Reshaping a nanobody against a Neptuniibacter LUD domain

The surface this nanobody covers is a beta-strand edge and a neighbouring helix on a LUD domain-containing protein from Neptuniibacter. All structures and changes in binding here are computed, not measured.

Target: MEKLKRKLSLLNVPVYEIQEDSELTNVLYQHLDQLGEELVSAPLKLYFGTHNVDAATSDNQLNVIVFQTLLAVEESSILFVDKGVNDNINLLNVSHYSALIVQERNIVDSIEVALHRISSASGYYNNYMEIISPDSIPSNSIIIIKKD

Starting nanobody: QVQLVESGGGSVQAGGSLRLSCAASGNVSSLAAMGWFRQGPGKEREGVASINLYLGTTYYTDSVKGRFTISQDNAKNTIYLQMNSLKPEDTAMYFCAGGEYVVVNTIAEEDYKYWGRGTQVTVSS

Predicted starting complex, target first:
Amino acid sequence: MEKLKRKLSLLNVPVYEIQEDSELTNVLYQHLDQLGEELVSAPLKLYFGTHNVDAATSDNQLNVIVFQTLLAVEESSILFVDKGVNDNINLLNVSHYSALIVQERNIVDSIEVALHRISSASGYYNNYMEIISPDSIPSNSIIIIKKD
Amino acid sequence: QVQLVESGGGSVQAGGSLRLSCAASGNVSSLAAMGWFRQGPGKEREGVASINLYLGTTYYTDSVKGRFTISQDNAKNTIYLQMNSLKPEDTAMYFCAGGEYVVVNTIAEEDYKYWGRGTQVTVSS
Repeated sequence: MEKLKRKLSLLNVPVYEIQEDSELTNVLYQHLDQLGEELVSAPLKLYFGTHNVDAATSDNQLNVIVFQTLLAVEESSILFVDKGVNDNINLLNVSHYSALIVQERNIVDSIEVALHRISSASGYYNNYMEIISPDSIPSNSIIIIKKD
Repeated sequence: QVQLVESGGGSVQAGGSLRLSCAASGNVSSLAAMGWFRQGPGKEREGVASINLYLGTTYYTDSVKGRFTISQDNAKNTIYLQMNSLKPEDTAMYFCAGGEYVVVNTIAEEDYKYWGRGTQVTVSS
């Protein structure tokens, strides 16, 4: 994961590491505080998966959409994200904050290994998938690596 | 459409224990949070405990910390509330609630869309 972290750093993509899922909320608050967001008393709303956030944002709160990635490529920092059965959600949108969770065990060396792993898994063929280049990750998105 | 059904309520003496269950059915994949609320006689309904269904993290109102434990069984789409060291002030109708998002470090009625009919818990001194 060192090549992946190095490439993301060069592209100014924020990367955080966690051991347990319970650390996610603290990392989100830490990151938003560094951006100068006024979060001291604001509630943080977390949406999981491909929910549409825009329909519910009329109040004074911050919305973060949390995604699980399927795979990440060490050499290129390309991410594979499962969109489920609905392809009508924009995963990376500048109108809201997003956090992409990368499991350390799902970091593979090359795009060829990633594609082979996807083609071999029967569970993936029924779902829409997004392939995200590291240079297309918007500034309001962060990467969270979950260590094994 | 999500339906929530509570069970496990009843009467117990102070110091006793009860375990509440809440089974979710219908479009359960839309749920991100579940929790328990309670309403005592002549009181406003208040949040008791909540659980993040994706991360497993929990949040409790101060009056039940250390005595109550919320948990989930994802295979059965069910949450539980283990209520230990019960006090007469815990006497209330307990409601299961479900929400489509998680609000961190709070349990507020406005964040929950789906509600059960409630189960009565009575704690006698």

Numbering is sequential along each chain, with no antibody scheme. Every replacement is made in the binder, and each mutant is compared with the incumbent, the best design so far.

Leu55 in CDR2 rests on target Asp21, Leu24 and Phe48, while in CDR3 Val102 pairs backbones with target Leu46 and Val103 meets target Lys45. What's the effect of L55K, V102M and V103Y on binding?

Prediction: Strongly negative. No reliable binding pose emerges. A charge among nonpolar neighbours or extra bulk along the strand could be responsible.

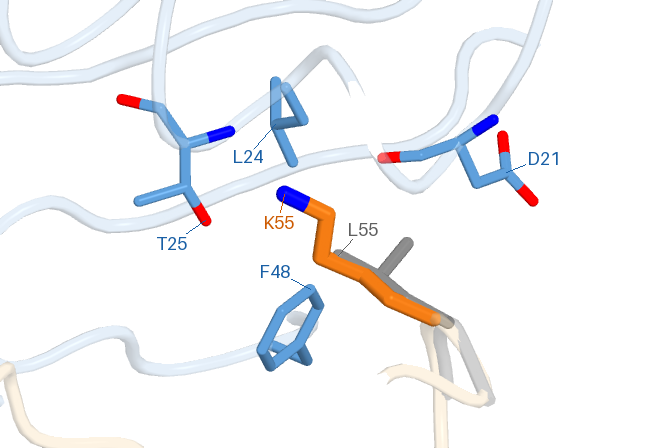
L55K overlaid on the incumbent's pose near target Leu24 and Phe48, with the old side chain gray, the new orange and target residues blue. Only one of the repeated predictions is pictured each time, with dashes for its possible hydrogen bonds; the text follows the consensus of the predictions, so the two can differ.

Ser30 has no steady contact, and binder Asn52 and Tyr54 lie against target Phe48. True or false: S30N, N52S and Y54L would cost some binding?

Prediction: False; it gains binding and becomes the incumbent. Asn30 brushes target His51 and Asn52. Ser52 only grazes target Phe48, but Leu54 stays against it, joined by Ala32 and Val102, and Ser29 gains a backbone hydrogen bond to target His51. Smaller CDR2 side chains may let the loops close around the ring.

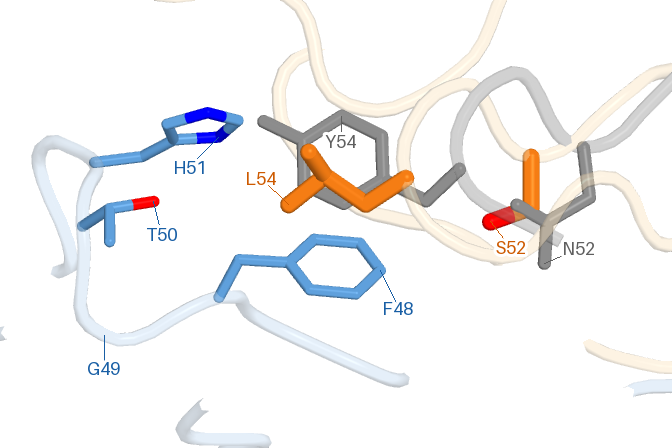
Y54L and N52S beside target Phe48 and His51.

Ser29 bonds to target His51, Ser52 grazes target Phe48, and Val102 contacts target Leu46 and Phe48. Hypothetically, would S29A, S52T and V102I make binding worse or better?

Prediction: Worse. Ala29 and Ile102 preserve their contacts and Thr52 loses only a faint one, so the contacts explain little.

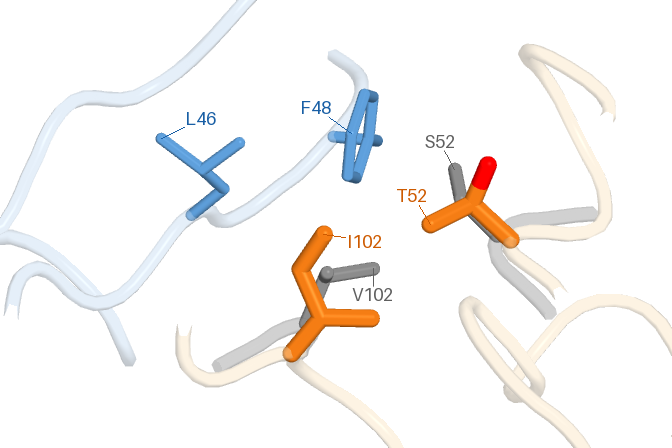
V102I and S52T with target Leu46 and Phe48.

Ala32 meets target Phe48, Glu100 skims target Tyr47, and Tyr101 lies on target Lys45 and Tyr47. Do A32F, E100D and Y101R rate as positive, negative or null for affinity?

Prediction: Very negative, most likely. The binder finds no convincing placement. Phenylalanine may overfill alanine's space, and arginine may be a poor substitute for an aromatic ring.

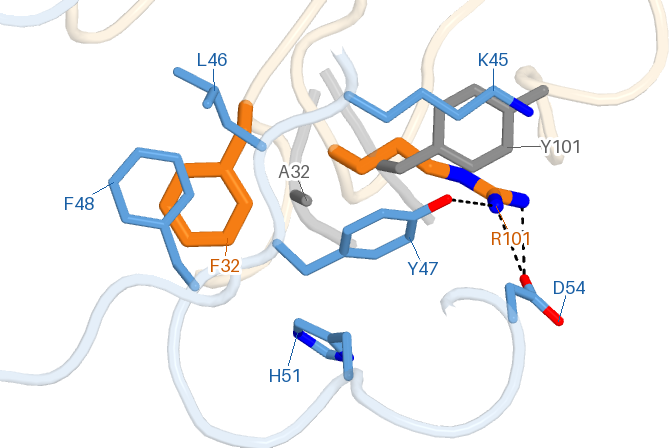
Y101R and A32F near target Lys45, Tyr47 and Phe48.

Glu100 and Asp111 lightly touch target Tyr47 and Lys45 respectively, and Val102 sits against target Leu46 and Phe48. Do E100Y, V102I and D111K compromise binding?

Prediction: Yes, severely. The pose becomes uncertain. Removing two acids and adding a lysine near target Lys45 may be electrostatically unfavorable.

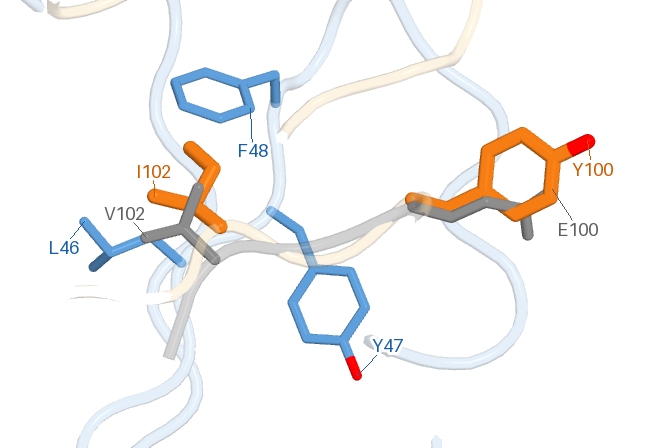
V102I and E100Y overlaid on the incumbent's pose by target Leu46, Tyr47 and Phe48.

Leu54 covers target Phe48, while Glu100 and Asn105 skim target Tyr47 and Tyr29 respectively. What's the effect of L54Y, E100K and N105G?

Prediction: Strongly negative. Tyr54 reaches target Phe48 and His51, and Lys100 forms a salt bridge with target Asp54, so added contacts are no guarantee of improvement. Gly105 loses its contact and may make CDR3 too flexible.

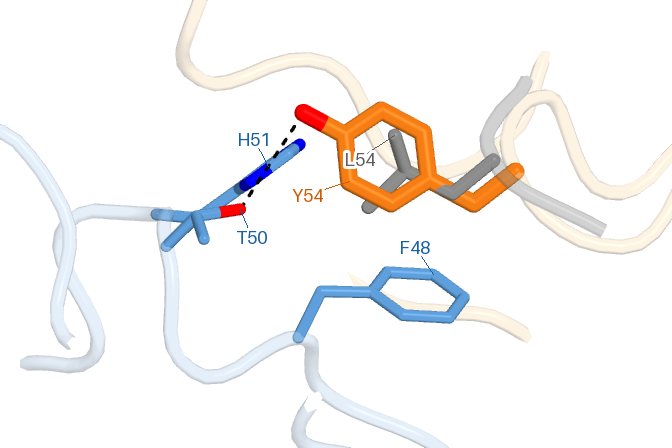
L54Y beside target Phe48, Thr50 and His51.

Ser29 and Leu31 border target His51. Val104 nestles among target Thr25, Tyr29, Leu44 and Leu46, pairing backbones with Leu44. True or false: S29T, L31F and V104F would cost binding?

Prediction: True, much is lost. No dependable pose remains, perhaps because Phe104 is too large for the hollow between helix and strand.

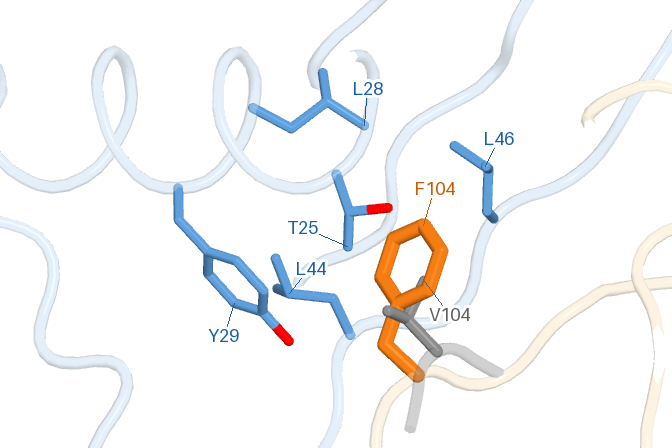
V104F among target Thr25, Tyr29, Leu44 and Leu46.

Asn30 brushes target His51 and Asn52, Thr57 meets target Ser22, and Tyr101 covers target Lys45 and Tyr47. Would N30H, T57S and Y101R make binding worse or better?

Prediction: Far worse. Arg101 again appears in a mutant without a settled pose. Repulsion from target Lys45 is plausible, though neither mutant isolates it.

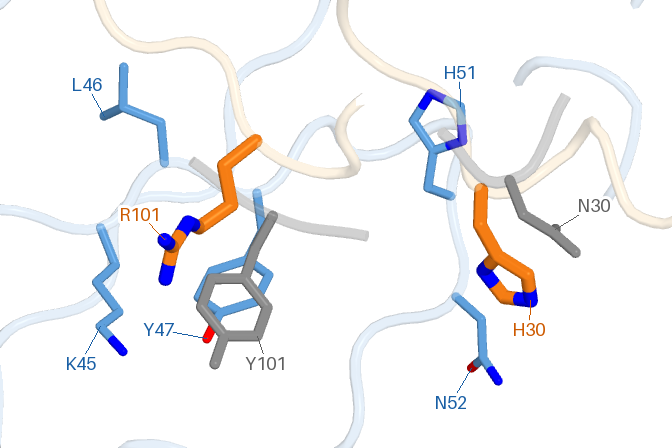
Y101R and N30H near target Lys45, Tyr47, His51 and Asn52.

Leu54 and Leu55 share target Phe48, Leu55 also meets target Leu24, and Asn105 grazes target Tyr29. How do L54Y, L55F and N105G rate for affinity?

Prediction: Very negative, most likely. The binder cannot be placed reliably. L54Y and N105G also featured in an earlier large loss, so the bulkier Phe55 need not be the cause.

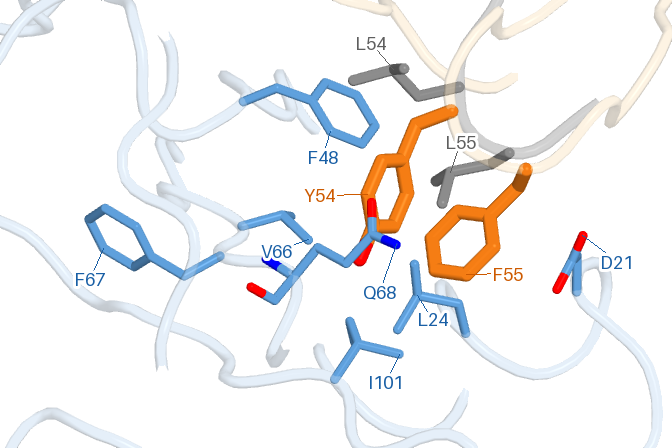
L55F and L54Y near target Leu24, Phe48 and Val66.

Leu31 skims target His51, Leu55 contacts target Leu24 and Phe48, and Val104 fills the hollow beside target Tyr29. Do L31Q, L55I and V104M compromise binding?

Prediction: Yes, badly. Most contacts survive, although Met104 loses target Tyr29. The exact shape of these nonpolar side chains may matter, but the contacts hardly explain so large a drop.

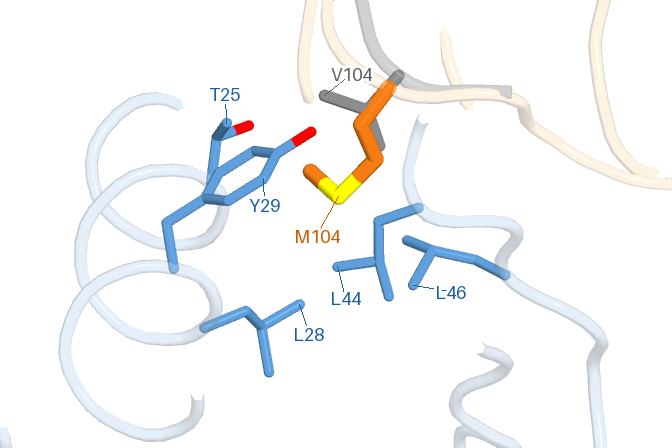
V104M among target Thr25, Tyr29, Leu44 and Leu46.

Leu54 rests on target Phe48, Thr57 meets target Ser22, and Glu100 grazes target Tyr47. What's the effect of L54E, T57N and E100D?

Prediction: Positive. This mutant becomes the incumbent. Glu54 still lies on target Phe48 and hydrogen-bonds to target His51, Asn57 bonds to the backbone of target Ser22, and Asp100 has no steady contact. Ser29 loses its hydrogen bond while Asn30 settles against target Asn52. The gain may come from polar tips finding partners without sacrificing packing.

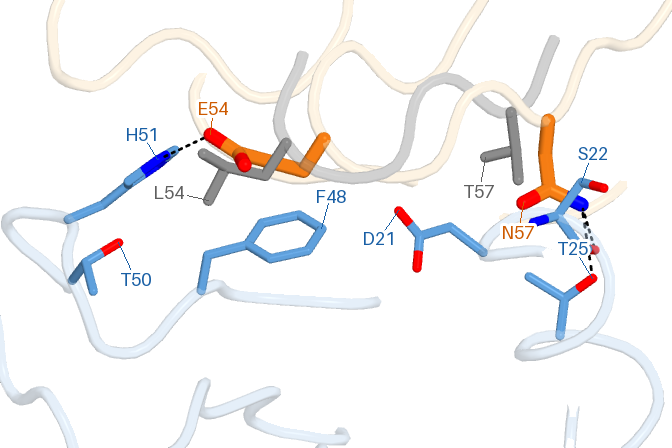
L54E and T57N with target Ser22, Phe48 and His51.

Glu54 engages target Phe48 and His51, Leu55 touches target Asp21, Leu24 and Phe48, and Asp100 is free. True or false: E54R, L55P and D100E would cost binding?

Prediction: True, a great deal. No trustworthy pose results. Arginine reverses the charge beside the histidine, and proline may distort CDR2.

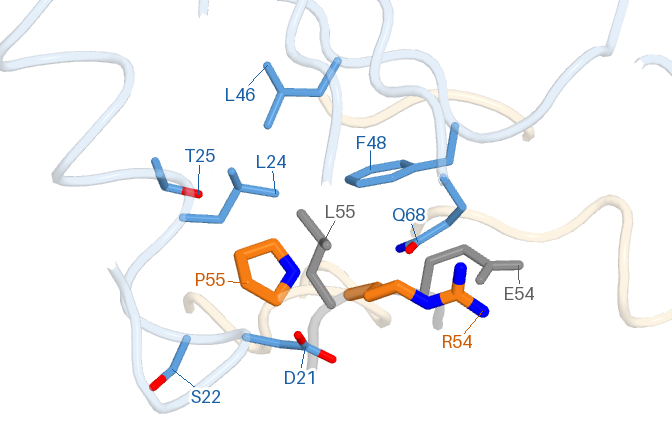
L55P and E54R near target Asp21, Leu24 and Phe48.

Asn30 hydrogen-bonds to target His51 and Asn52, Asn57 to target Ser22, and Leu55 lies against target Leu24 and Phe48. Would N30S, L55F and N57T make binding worse or better?

Prediction: Far worse. Phe55 adds target Val66, but Ser30 and Thr57 make only glancing contacts and Glu54 loses target His51. The lost hydrogen bonds probably outweigh the extra packing.

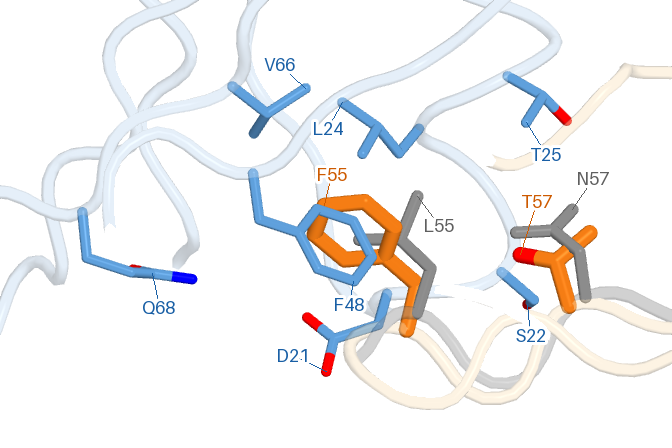
L55F and N57T near target Ser22, Leu24, Phe48 and Val66.

Asn30 and Glu54 both bond to target His51, and Asn57 to target Ser22. How do N30R, E54I and N57Y rate for affinity?

Prediction: Very negative, most likely. Arg30 merely brushes the target loop, Ile54 keeps target Phe48, and Tyr57 leans on target Thr25. All three positions lose their hydrogen bonds, which a new one from Asn105 to target Tyr29 apparently cannot offset.

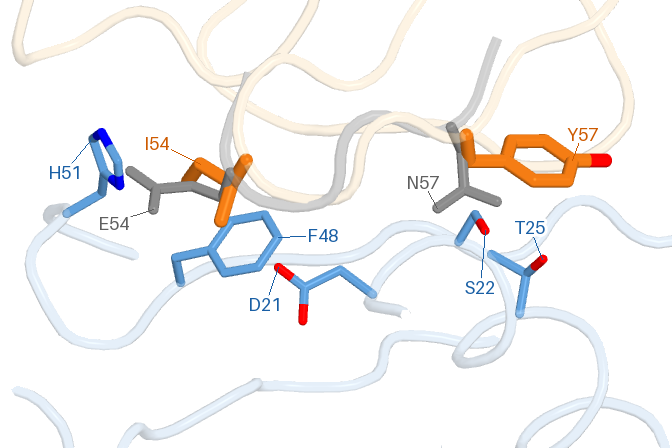
E54I and N57Y with target Ser22, Thr25, Phe48 and His51.

Ala32 meets target Phe48, Val104 occupies the hollow by target Leu44 and Leu46, and Thr106 skims target Pro43. Do A32E, V104S and T106F compromise binding?

Prediction: Yes, severely. No clear pose is found. Serine probably underfills the hollow, and Glu32 may bury a charge against the phenyl ring.

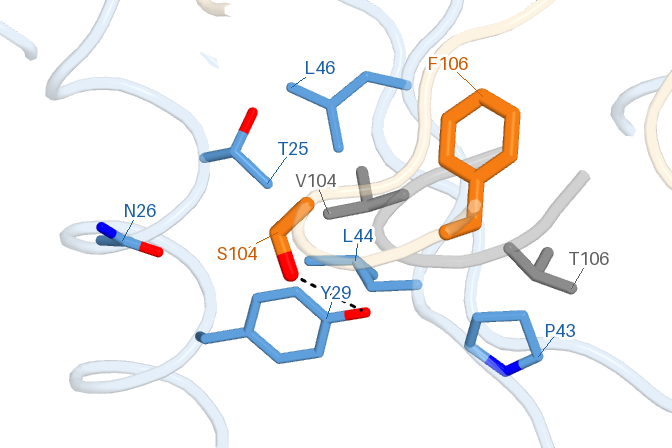
V104S and T106F near target Tyr29, Pro43, Leu44 and Leu46.

Glu54 spans target Phe48 and His51, Leu55 meets target Asp21, Leu24 and Phe48, and Tyr101 covers target Lys45 and Tyr47. What's the effect of E54G, L55I and Y101F?

Prediction: Negative. Phe101 keeps both partners, Ile55 drops target Asp21, and Gly54 retains only a trace of contact with target Phe48. Losing glutamate's packing and hydrogen bond is a plausible cause.

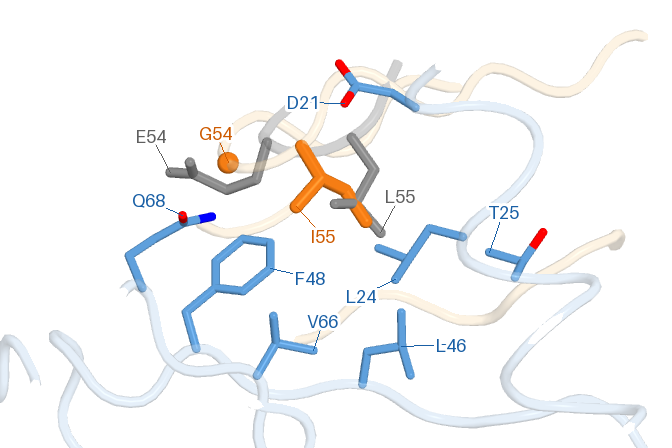
L55I and E54G near target Asp21, Leu24 and Phe48.

Ser29 and Leu31 graze target His51, and Tyr101 lies on target Lys45 and Tyr47. True or false: S29Y, L31F and Y101D would cost binding?

Prediction: True, and heavily. Binder Tyr29 bonds to the backbone of target Thr50, Phe31 stays peripheral, and Asp101 forms a salt bridge with target Lys45. However, Glu54 loses target His51 and Val104 stops packing against target Leu44, suggesting a poorer overall seating.

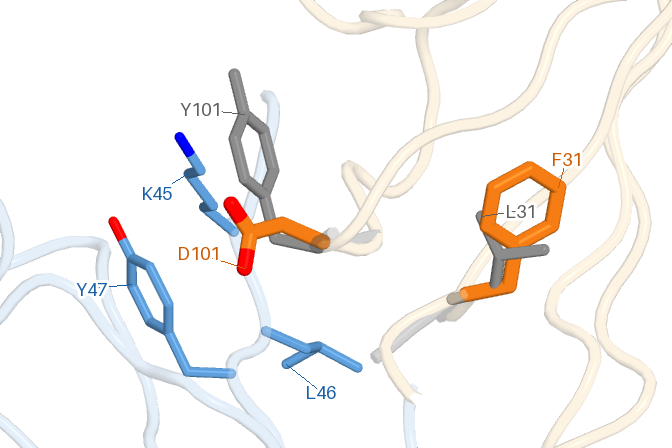
Y101D and L31F, with target Lys45, Leu46 and Tyr47.

The best design overall carries S30N, N52S, Y54E (by way of leucine), T57N and E100D. It is predicted to bind far better than the start, with moderate confidence in its interface.

Final nanobody: QVQLVESGGGSVQAGGSLRLSCAASGNVSNLAAMGWFRQGPGKEREGVASISLELGNTYYTDSVKGRFTISQDNAKNTIYLQMNSLKPEDTAMYFCAGGDYVVVNTIAEEDYKYWGRGTQVTVSS

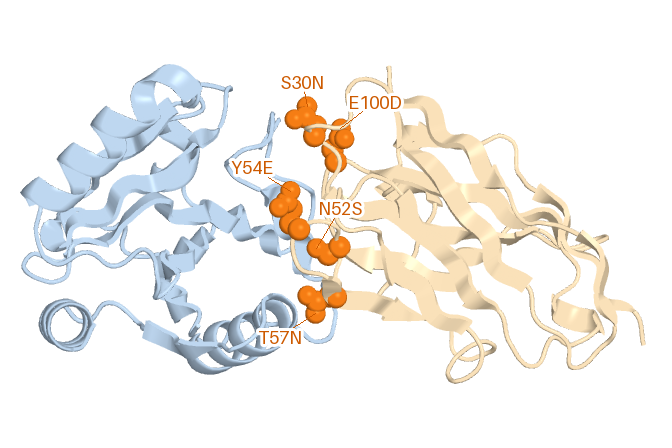
The final complex, with the target pale blue, the binder pale orange and side chains changed from the start as orange spheres.

What does this target want from a binder? The predictions favor a CDR3 that pairs backbones with target Leu44 and Leu46 through Val104 and Val102, with compact valine in the hollow and an aromatic residue at 101 over target Lys45 and Tyr47. Around target Phe48 they favor small residues at binder positions 32 and 52 and leucine at 55. At the rim they favor hydrogen bonding, from Asn30 and Glu54 to the target's His51 loop and from Asn57 to target Ser22.

Because the replacements come in groups, these preferences are inferences. The predictions argue against resizing Val104, putting charge at binder positions 32, 55 or 101, and trading the rim's hydrogen bonds for bulk.